A phenylalanine on a helix, with a leucine beside it, is the landmark of this site on a bacterial glutaredoxin. Around it lie strands and glycine-containing loops that offer both hydrophobic side chains and backbone hydrogen-bonding groups. Our binder is a nanobody. Every structure here is a prediction, and every effect on binding is judged from those predictions rather than measured.

Target sequence: MQVLSYGTSWCAQTQLLRRLLDRLGVPYRYVDLETHPEVHPTLRFLTGGRLSHPVVYVGGEVLVEPTPAELERALWRRGYLWW

Starting nanobody: EVQLVESGGGLVQPGGSLRLSCAASGFTVSSYWMSWVRQAPGKGLEWVSYINAGDGTTNYADSVKGRFTISRDNSKNTLYLQMNSLRAEDTASYYCARLEEDDPLHLVWGQGTLVTVSS

Backbone model:
């Protein structure tokens, strides 16, 4: 099971979500969309035809432009948090 | 082993209805983002609909909104696509898809089921 964070270095929401994952101690991989254009087609499928970001993949669940609270709830729901 | 087996395709007249099924094995359907995609003859892939893991949020391509409904039956580990008010433009092979576990930007596909809408 894997957590992936998709976004750009200049997107404040992307970096906010990354800092949340760091604070929670959740291992994840960051994929920068400006340096990885090969992921754009699949990301368009995941987001309903738009290249929306940030996107966080949480062990089978796809979150499109989540708030920090939504990401934290998904991490709980998917079993990534201590409690 | 992960397997997806689509069924329910066939020949149908315009305005008709079909329900496609995707029997899944090797994983629990409700634990993954799942999707229907289609490919018309000589065309590229077009996403049709998805249902997310967790809360089961659904989304649809504009071309099918109001006519198609994605659903899942967890007791049967099966994904469905109810297709109503079919049009000639809906003629395609329909595939059930899941994200790969080890590479979540790649999809696992079934073999597809052909839907032909023709008078």

Numbering runs sequentially along each chain, without an antibody scheme. At the outset, the nanobody's CDR1 lies against the target's Phe45, Leu46 and Gly60, CDR2 meets target Glu61 and Val62, and CDR3 reaches across target Leu4, Val39, Thr42 and Tyr57. All substitutions are in the nanobody, and each variant is built on the current lead, the best design so far.

We begin with Tyr32Met in CDR1, where the tyrosine rests against target Gly60. With this substitution, the binder is expected to bind more tightly, and the variant becomes the current lead. Methionine touches the same glycine, so the contacts do not explain the gain.

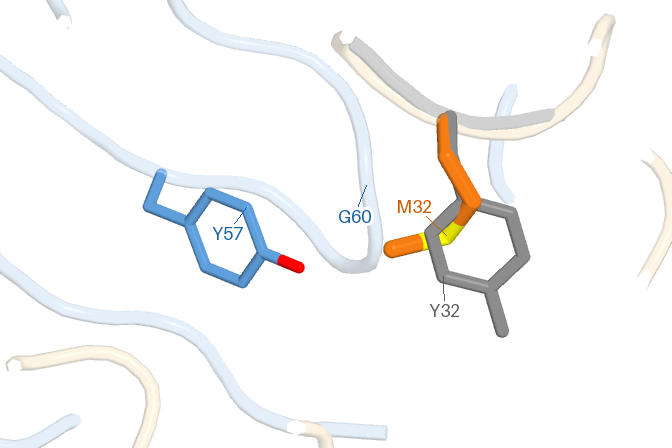
Tyr32Met near target Tyr57 and Gly60, with the old side chain in gray, the new one in orange and target residues in blue. The close-ups each come from a single predicted structure, whose polar contacts are dashed; a bond that most other predictions lack is treated as absent in the text.

Next door is Trp33Leu. The tryptophan covers target Phe45, Leu46 and Val62, and its backbone hydrogen-bonds to that of Gly60. Benchmarked against the current lead, the variant ranks lower for predicted binding. Leucine keeps the backbone bond and Val62 but loses Phe45 and Leu46, probably because it is too small to span this hydrophobic patch.

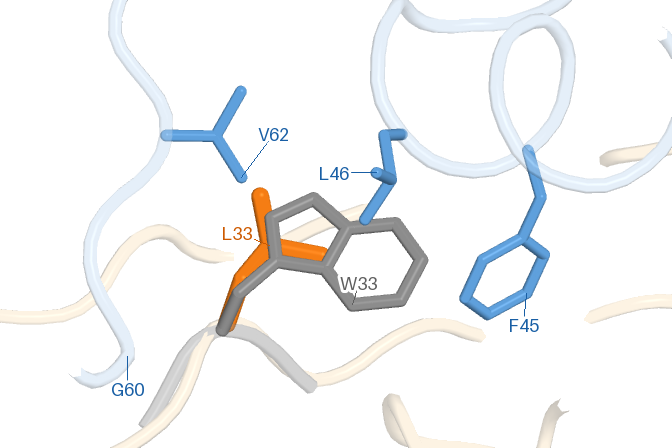
Trp33Leu with target Phe45, Leu46, Gly60 and Val62.

Now take Ser31Tyr with Asp103Gln. The CDR1 serine bonds through its backbone to target Arg78, while the CDR3 aspartate has no lasting partner. Predicted binding is impaired. Tyrosine retains the backbone bond and glutamine stays unengaged, so the contacts reveal neither the cause nor the substitution responsible.

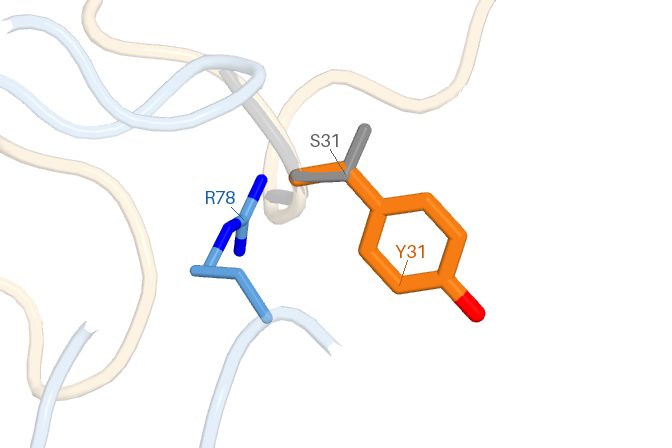
Ser31Tyr with target Arg78.

Glu101Tyr replaces a CDR3 glutamate that only grazes target Gln2. The modelled comparison with the current lead comes out worse. Tyrosine reaches target Met1 and Gly59 and makes a backbone hydrogen bond with Tyr57. However, binder Pro104 loses its bond to target Tyr6, and binder Asp55 comes near the like-charged target Glu61. Local gains may be outweighed by shifts elsewhere.

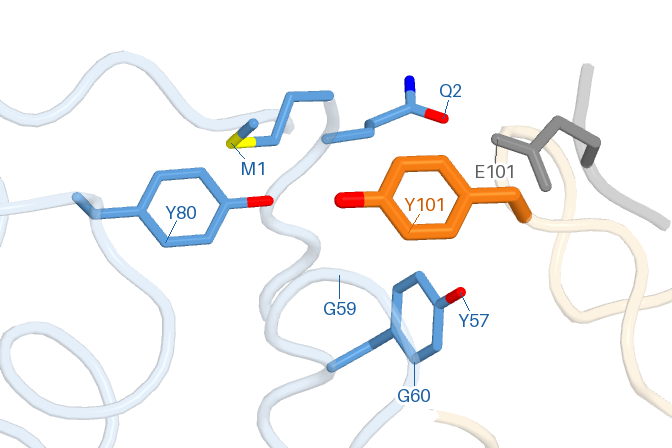
Glu101Tyr with target Met1, Gln2, Tyr57 and Gly59.

Consider Thr57Ser with Leu105Tyr. The CDR2 threonine makes no persistent contact; the CDR3 leucine touches target Leu4, Tyr6 and Val39 and forms a backbone hydrogen bond with Thr42. With this pair, the binder is expected to bind more tightly, and both substitutions are carried forward. Serine remains unengaged. Tyrosine keeps the Thr42 bond, lies against target Val31, His36, Glu38 and Val39, and hydrogen-bonds to His36, while binder Pro104 picks up target Arg29. The ring's reach is a plausible explanation, though this variant cannot separate the two changes.

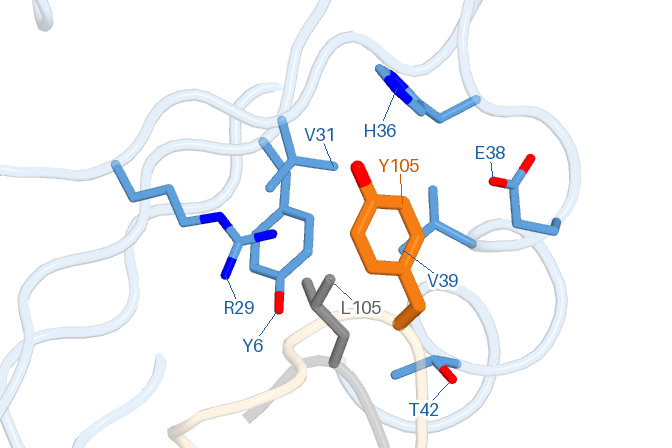
Leu105Tyr with target Val31, His36, Glu38, Val39 and Thr42.

Asn52Arg alters a CDR2 asparagine that sits against target Val62 and hydrogen-bonds to its backbone. Set against the current lead, the variant ranks far lower for predicted binding. Arginine merely brushes Val62, and CDR3 loses contacts with target Leu4 and Thr42. A short amide apparently meets this strand at a distance that a long, charged chain cannot match.

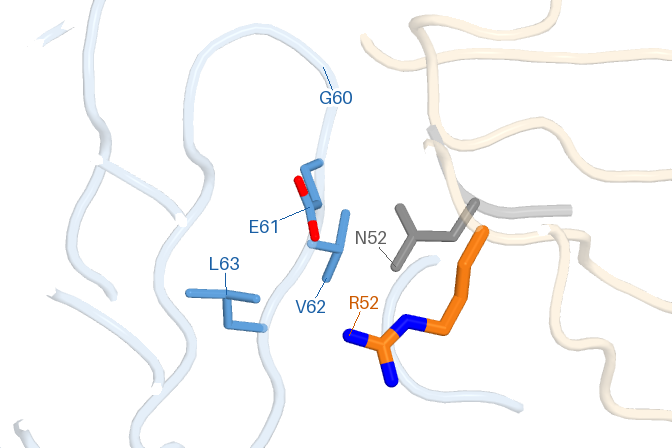
Asn52Arg with target Gly60, Glu61, Val62 and Leu63.

For Glu101Ile, note that in the current lead the glutamate leans on target Tyr57 and hydrogen-bonds to it. Binding is predicted to be impaired. Isoleucine loses Tyr57 and scarcely reaches target Gln2. Like tyrosine earlier, it removes the carboxylate, which suggests that this position prefers an acidic side chain.

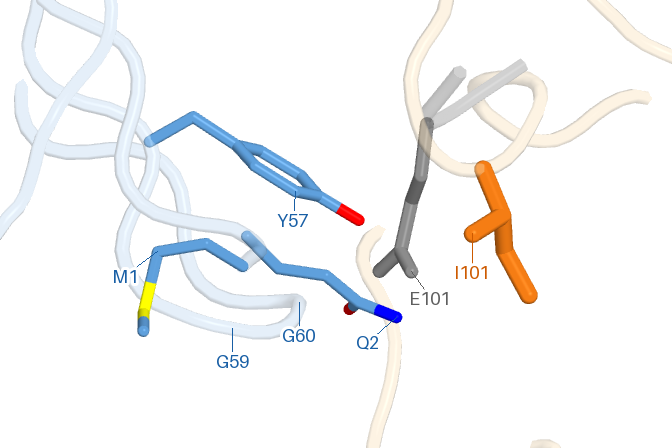
Glu101Ile with target Met1, Gln2 and Tyr57.

Trp33Tyr returns to the tryptophan spanning target Phe45, Leu46 and Val62. The computed comparison favors the variant, which becomes the current lead. Tyrosine preserves that packing and the Gly60 backbone bond, and adds hydrogen bonds to the backbone of Phe45 and Leu46. Around target Phe45, binder Ser35 and Ala97 take over from binder Val37 and Trp47. The likely advantage is a ring that covers the hydrophobic patch while its hydroxyl satisfies backbone groups at the helix end.

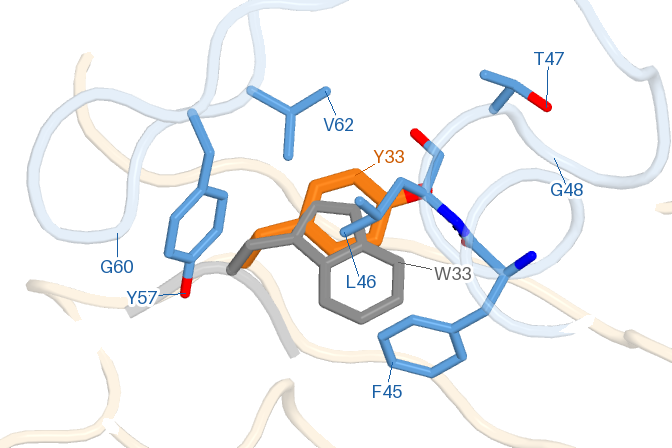
Trp33Tyr with target Phe45, Leu46, Gly60 and Val62.

Asp102Lys and Tyr105Phe come together in CDR3. The aspartate hydrogen-bonds to the backbone of target Gln2, and the tyrosine lies along target Val31, His36, Glu38 and Val39. With these substitutions, the binder is expected to bind less tightly. Phenylalanine reproduces the tyrosine's contacts, whereas lysine loses Gln2 and ends up just touching target Arg29, another positive residue. The charge reversal is the likelier cause, although it is not tested alone.

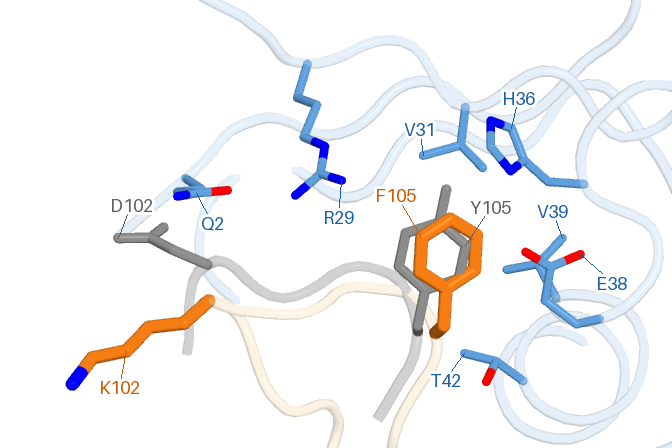
Tyr105Phe and Asp102Lys with target Gln2, Arg29, Val31, His36, Glu38 and Val39.

Tyr33Ser with Ala97Leu changes the tyrosine bonded to target Phe45 and Leu46, along with a CDR3 alanine that also touches Phe45. Compared with the current lead, the variant ranks lower for predicted binding. Serine bonds only to target Gly60, and leucine hardly meets Phe45. Other binder residues move in around that phenylalanine, but they seem not to make up for the missing ring.

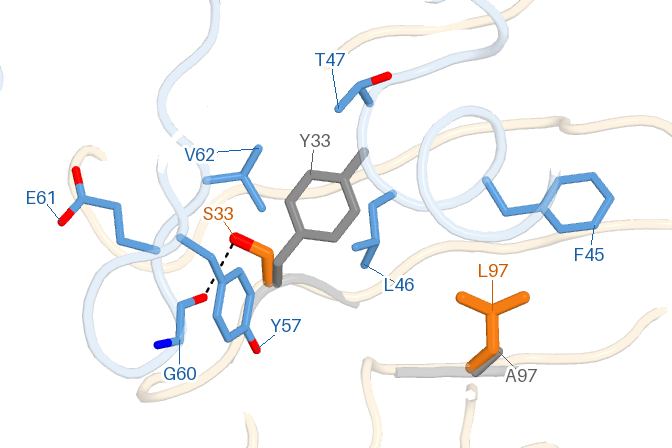
Tyr33Ser and Ala97Leu with target Phe45, Leu46, Gly60 and Val62.

Leu107Asn replaces a CDR3 leucine that rests against target Phe45. Predicted binding is severely impaired, and the complex can no longer be modelled reliably. We therefore have no new contacts to read, but a polar amide is presumably a poor substitute for hydrocarbon against an aromatic ring.

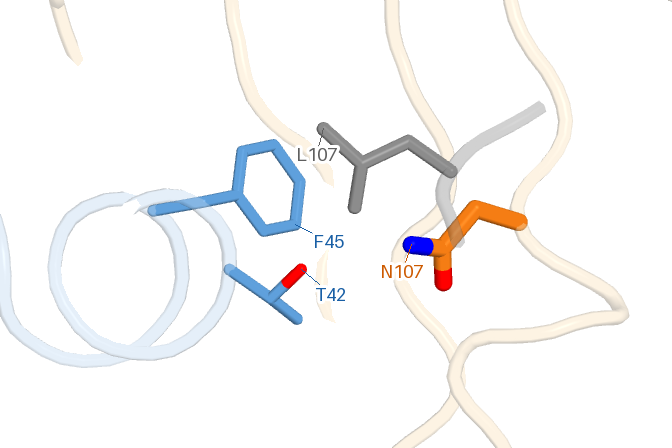
Leu107Asn laid onto the earlier design's pose, with target Thr42 and Phe45.

Asn52Val revisits the asparagine bonded to the backbone of target Val62. The prediction is far worse than for the current lead, and no trustworthy binding arrangement emerges. Valine is compact, but its side chain cannot hydrogen-bond. Taken with arginine, this suggests that the position needs both short reach and polarity.

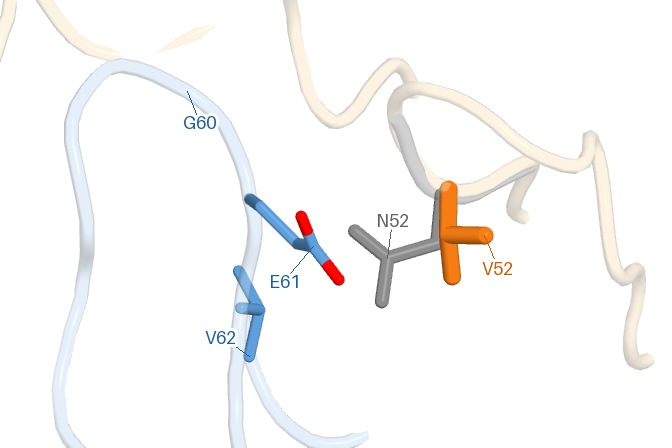
Asn52Val laid onto the earlier design's pose, with target Gly60, Glu61 and Val62.

Gly54Tyr is paired with Leu107Val. The CDR2 glycine lightly touches target Glu61 and Arg78, and the leucine meets target Phe45. With this pair, the binder is expected to bind much less tightly. Tyrosine finds target Arg77 and valine still touches Phe45, so the contacts do not account for the drop. Losing a flexible glycine or shortening the leucine could each contribute.

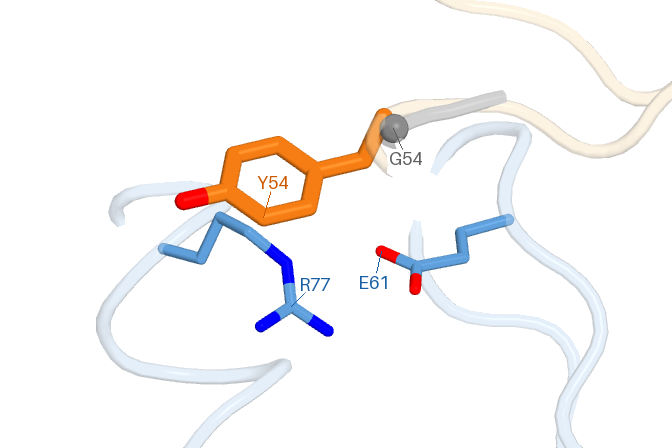
Gly54Tyr with target Glu61 and Arg77.

Asp102Gln changes only the aspartate that bonds to the backbone of target Gln2. Benchmarked against the current lead, it ranks lower for predicted binding. Like lysine, glutamine loses that bond and only skims target Arg29. Since a neutral replacement also costs something, the short carboxylate itself probably matters.

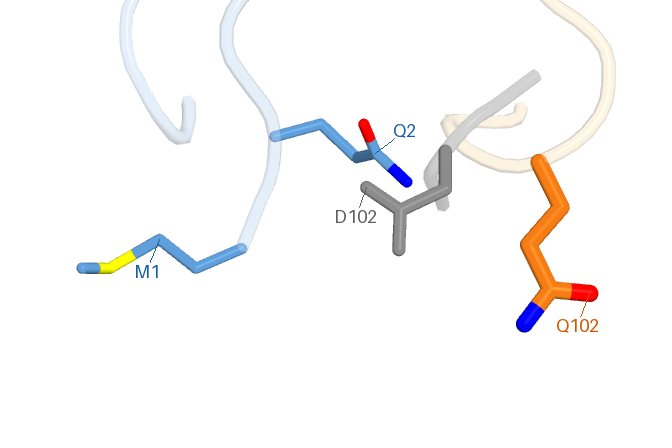
Asp102Gln with target Met1 and Gln2.

Tyr105Val replaces the ring lying along target Val31, His36, Glu38 and Val39. Modelled binding is impaired. Valine keeps Glu38, Val39 and the Thr42 backbone bond but misses Val31 and His36. Binder Asp102 and Pro104 also lose contacts with target Gln2 and Tyr6, respectively, so the ring may help seat the whole loop.

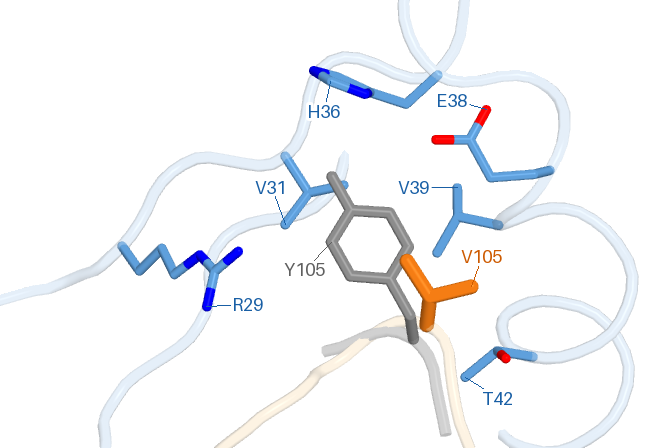
Tyr105Val with target Val31, His36, Glu38, Val39 and Thr42.

Now combine Tyr33Leu with Pro104Leu. The tyrosine covers target Phe45, Leu46 and Val62; the CDR3 proline nestles among target Leu4, Tyr6, Arg29 and Val31, with a backbone bond to Tyr6. The computed result is far worse than the current lead's, with no dependable model of the complex. Leucine at 33 was already unfavorable, and removing proline may also loosen CDR3, but we cannot apportion the loss.

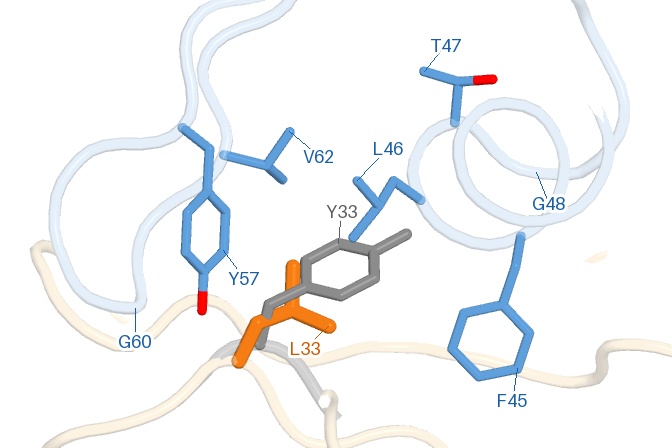
Tyr33Leu with target Phe45, Leu46, Gly60 and Val62.

Tyr33Thr with Ser35Val changes two CDR1 residues that both touch target Phe45. With these substitutions, the binder is expected to bind much less tightly, and its placement on the target becomes uncertain. Threonine probably lacks the ring's reach, as leucine and serine do, while valine may crowd the phenylalanine. Neither is tested alone.

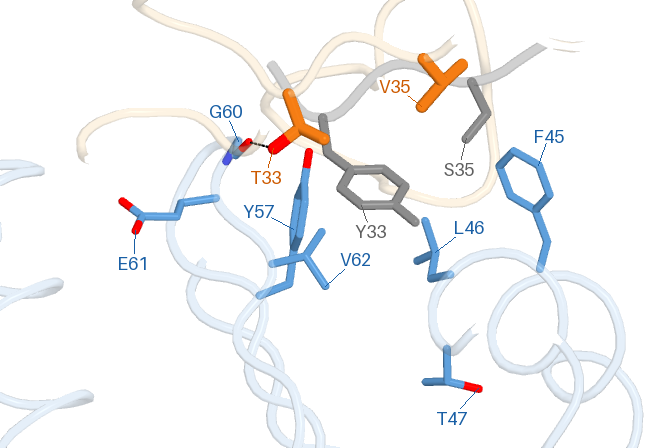
Tyr33Thr and Ser35Val with target Phe45, Leu46, Gly60 and Val62.

Met32Tyr with Tyr105Leu restores two starting residues, replacing the methionine against target Met1 and Gly60 and the ring that reaches target Val31 and His36. Against the current lead, the variant ranks lower for predicted binding. Tyrosine at 32 keeps the methionine's contacts, while leucine, like valine, misses Val31 and His36. Both reversions may contribute, in keeping with the earlier variants.

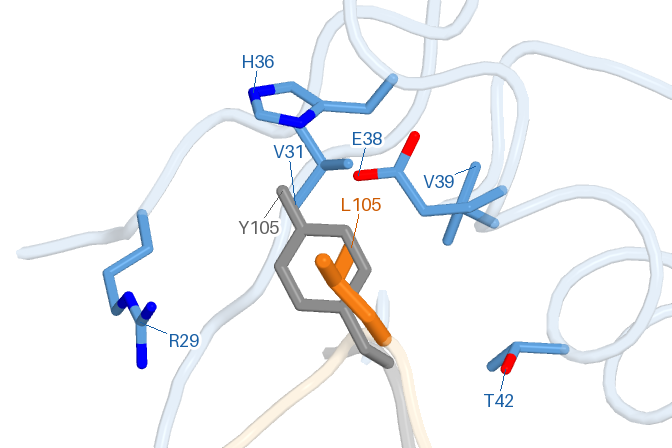
Tyr105Leu with target Val31, His36, Glu38, Val39 and Thr42.

The best design overall carries Tyr32Met, Trp33Tyr, Thr57Ser and Leu105Tyr. Its predicted binding is far better than that of the starting nanobody, though its modelled interface is only moderately confident.

Final nanobody: EVQLVESGGGLVQPGGSLRLSCAASGFTVSSMYMSWVRQAPGKGLEWVSYINAGDGSTNYADSVKGRFTISRDNSKNTLYLQMNSLRAEDTASYYCARLEEDDPYHLVWGQGTLVTVSS

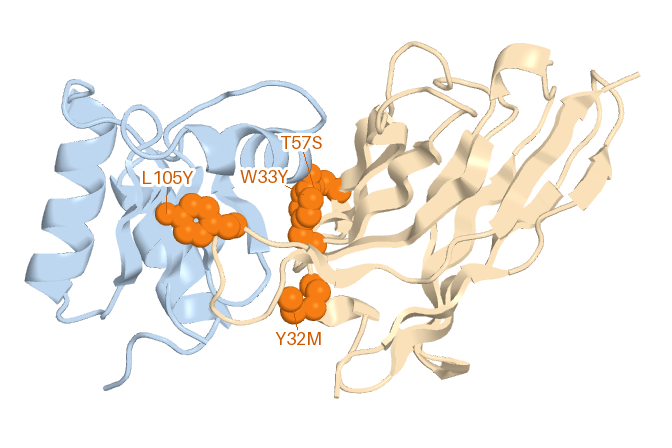
The whole final complex, with the target in pale blue, the binder in pale orange and the side chains that differ from the start as orange spheres.

What, then, does this target want? The predictions favor enclosing its Phe45 with an aromatic residue at binder position 33, preferably tyrosine for its hydrogen bonds to the backbone, and a hydrophobic leucine at 107. In CDR3, they favor a ring at 105 that reaches target Val31 and His36, beside a proline at 104 that fits against the target's strands. Short polar side chains secure the edges, with binder Asn52 bonding to the backbone of target Val62 and binder Asp102 to that of target Gln2. Glutamate is preferred at binder position 101 and methionine at 32, for reasons the contacts leave less clear.

The same predictions argue against small or aliphatic residues in place of either ring, a polar amide at 107, and replacing Asn52 or Asp102 with side chains that cannot keep their bonds to the target's backbone. They also discourage adding bulk simply to gain contacts, since a larger residue can touch more of the target and still lower predicted binding.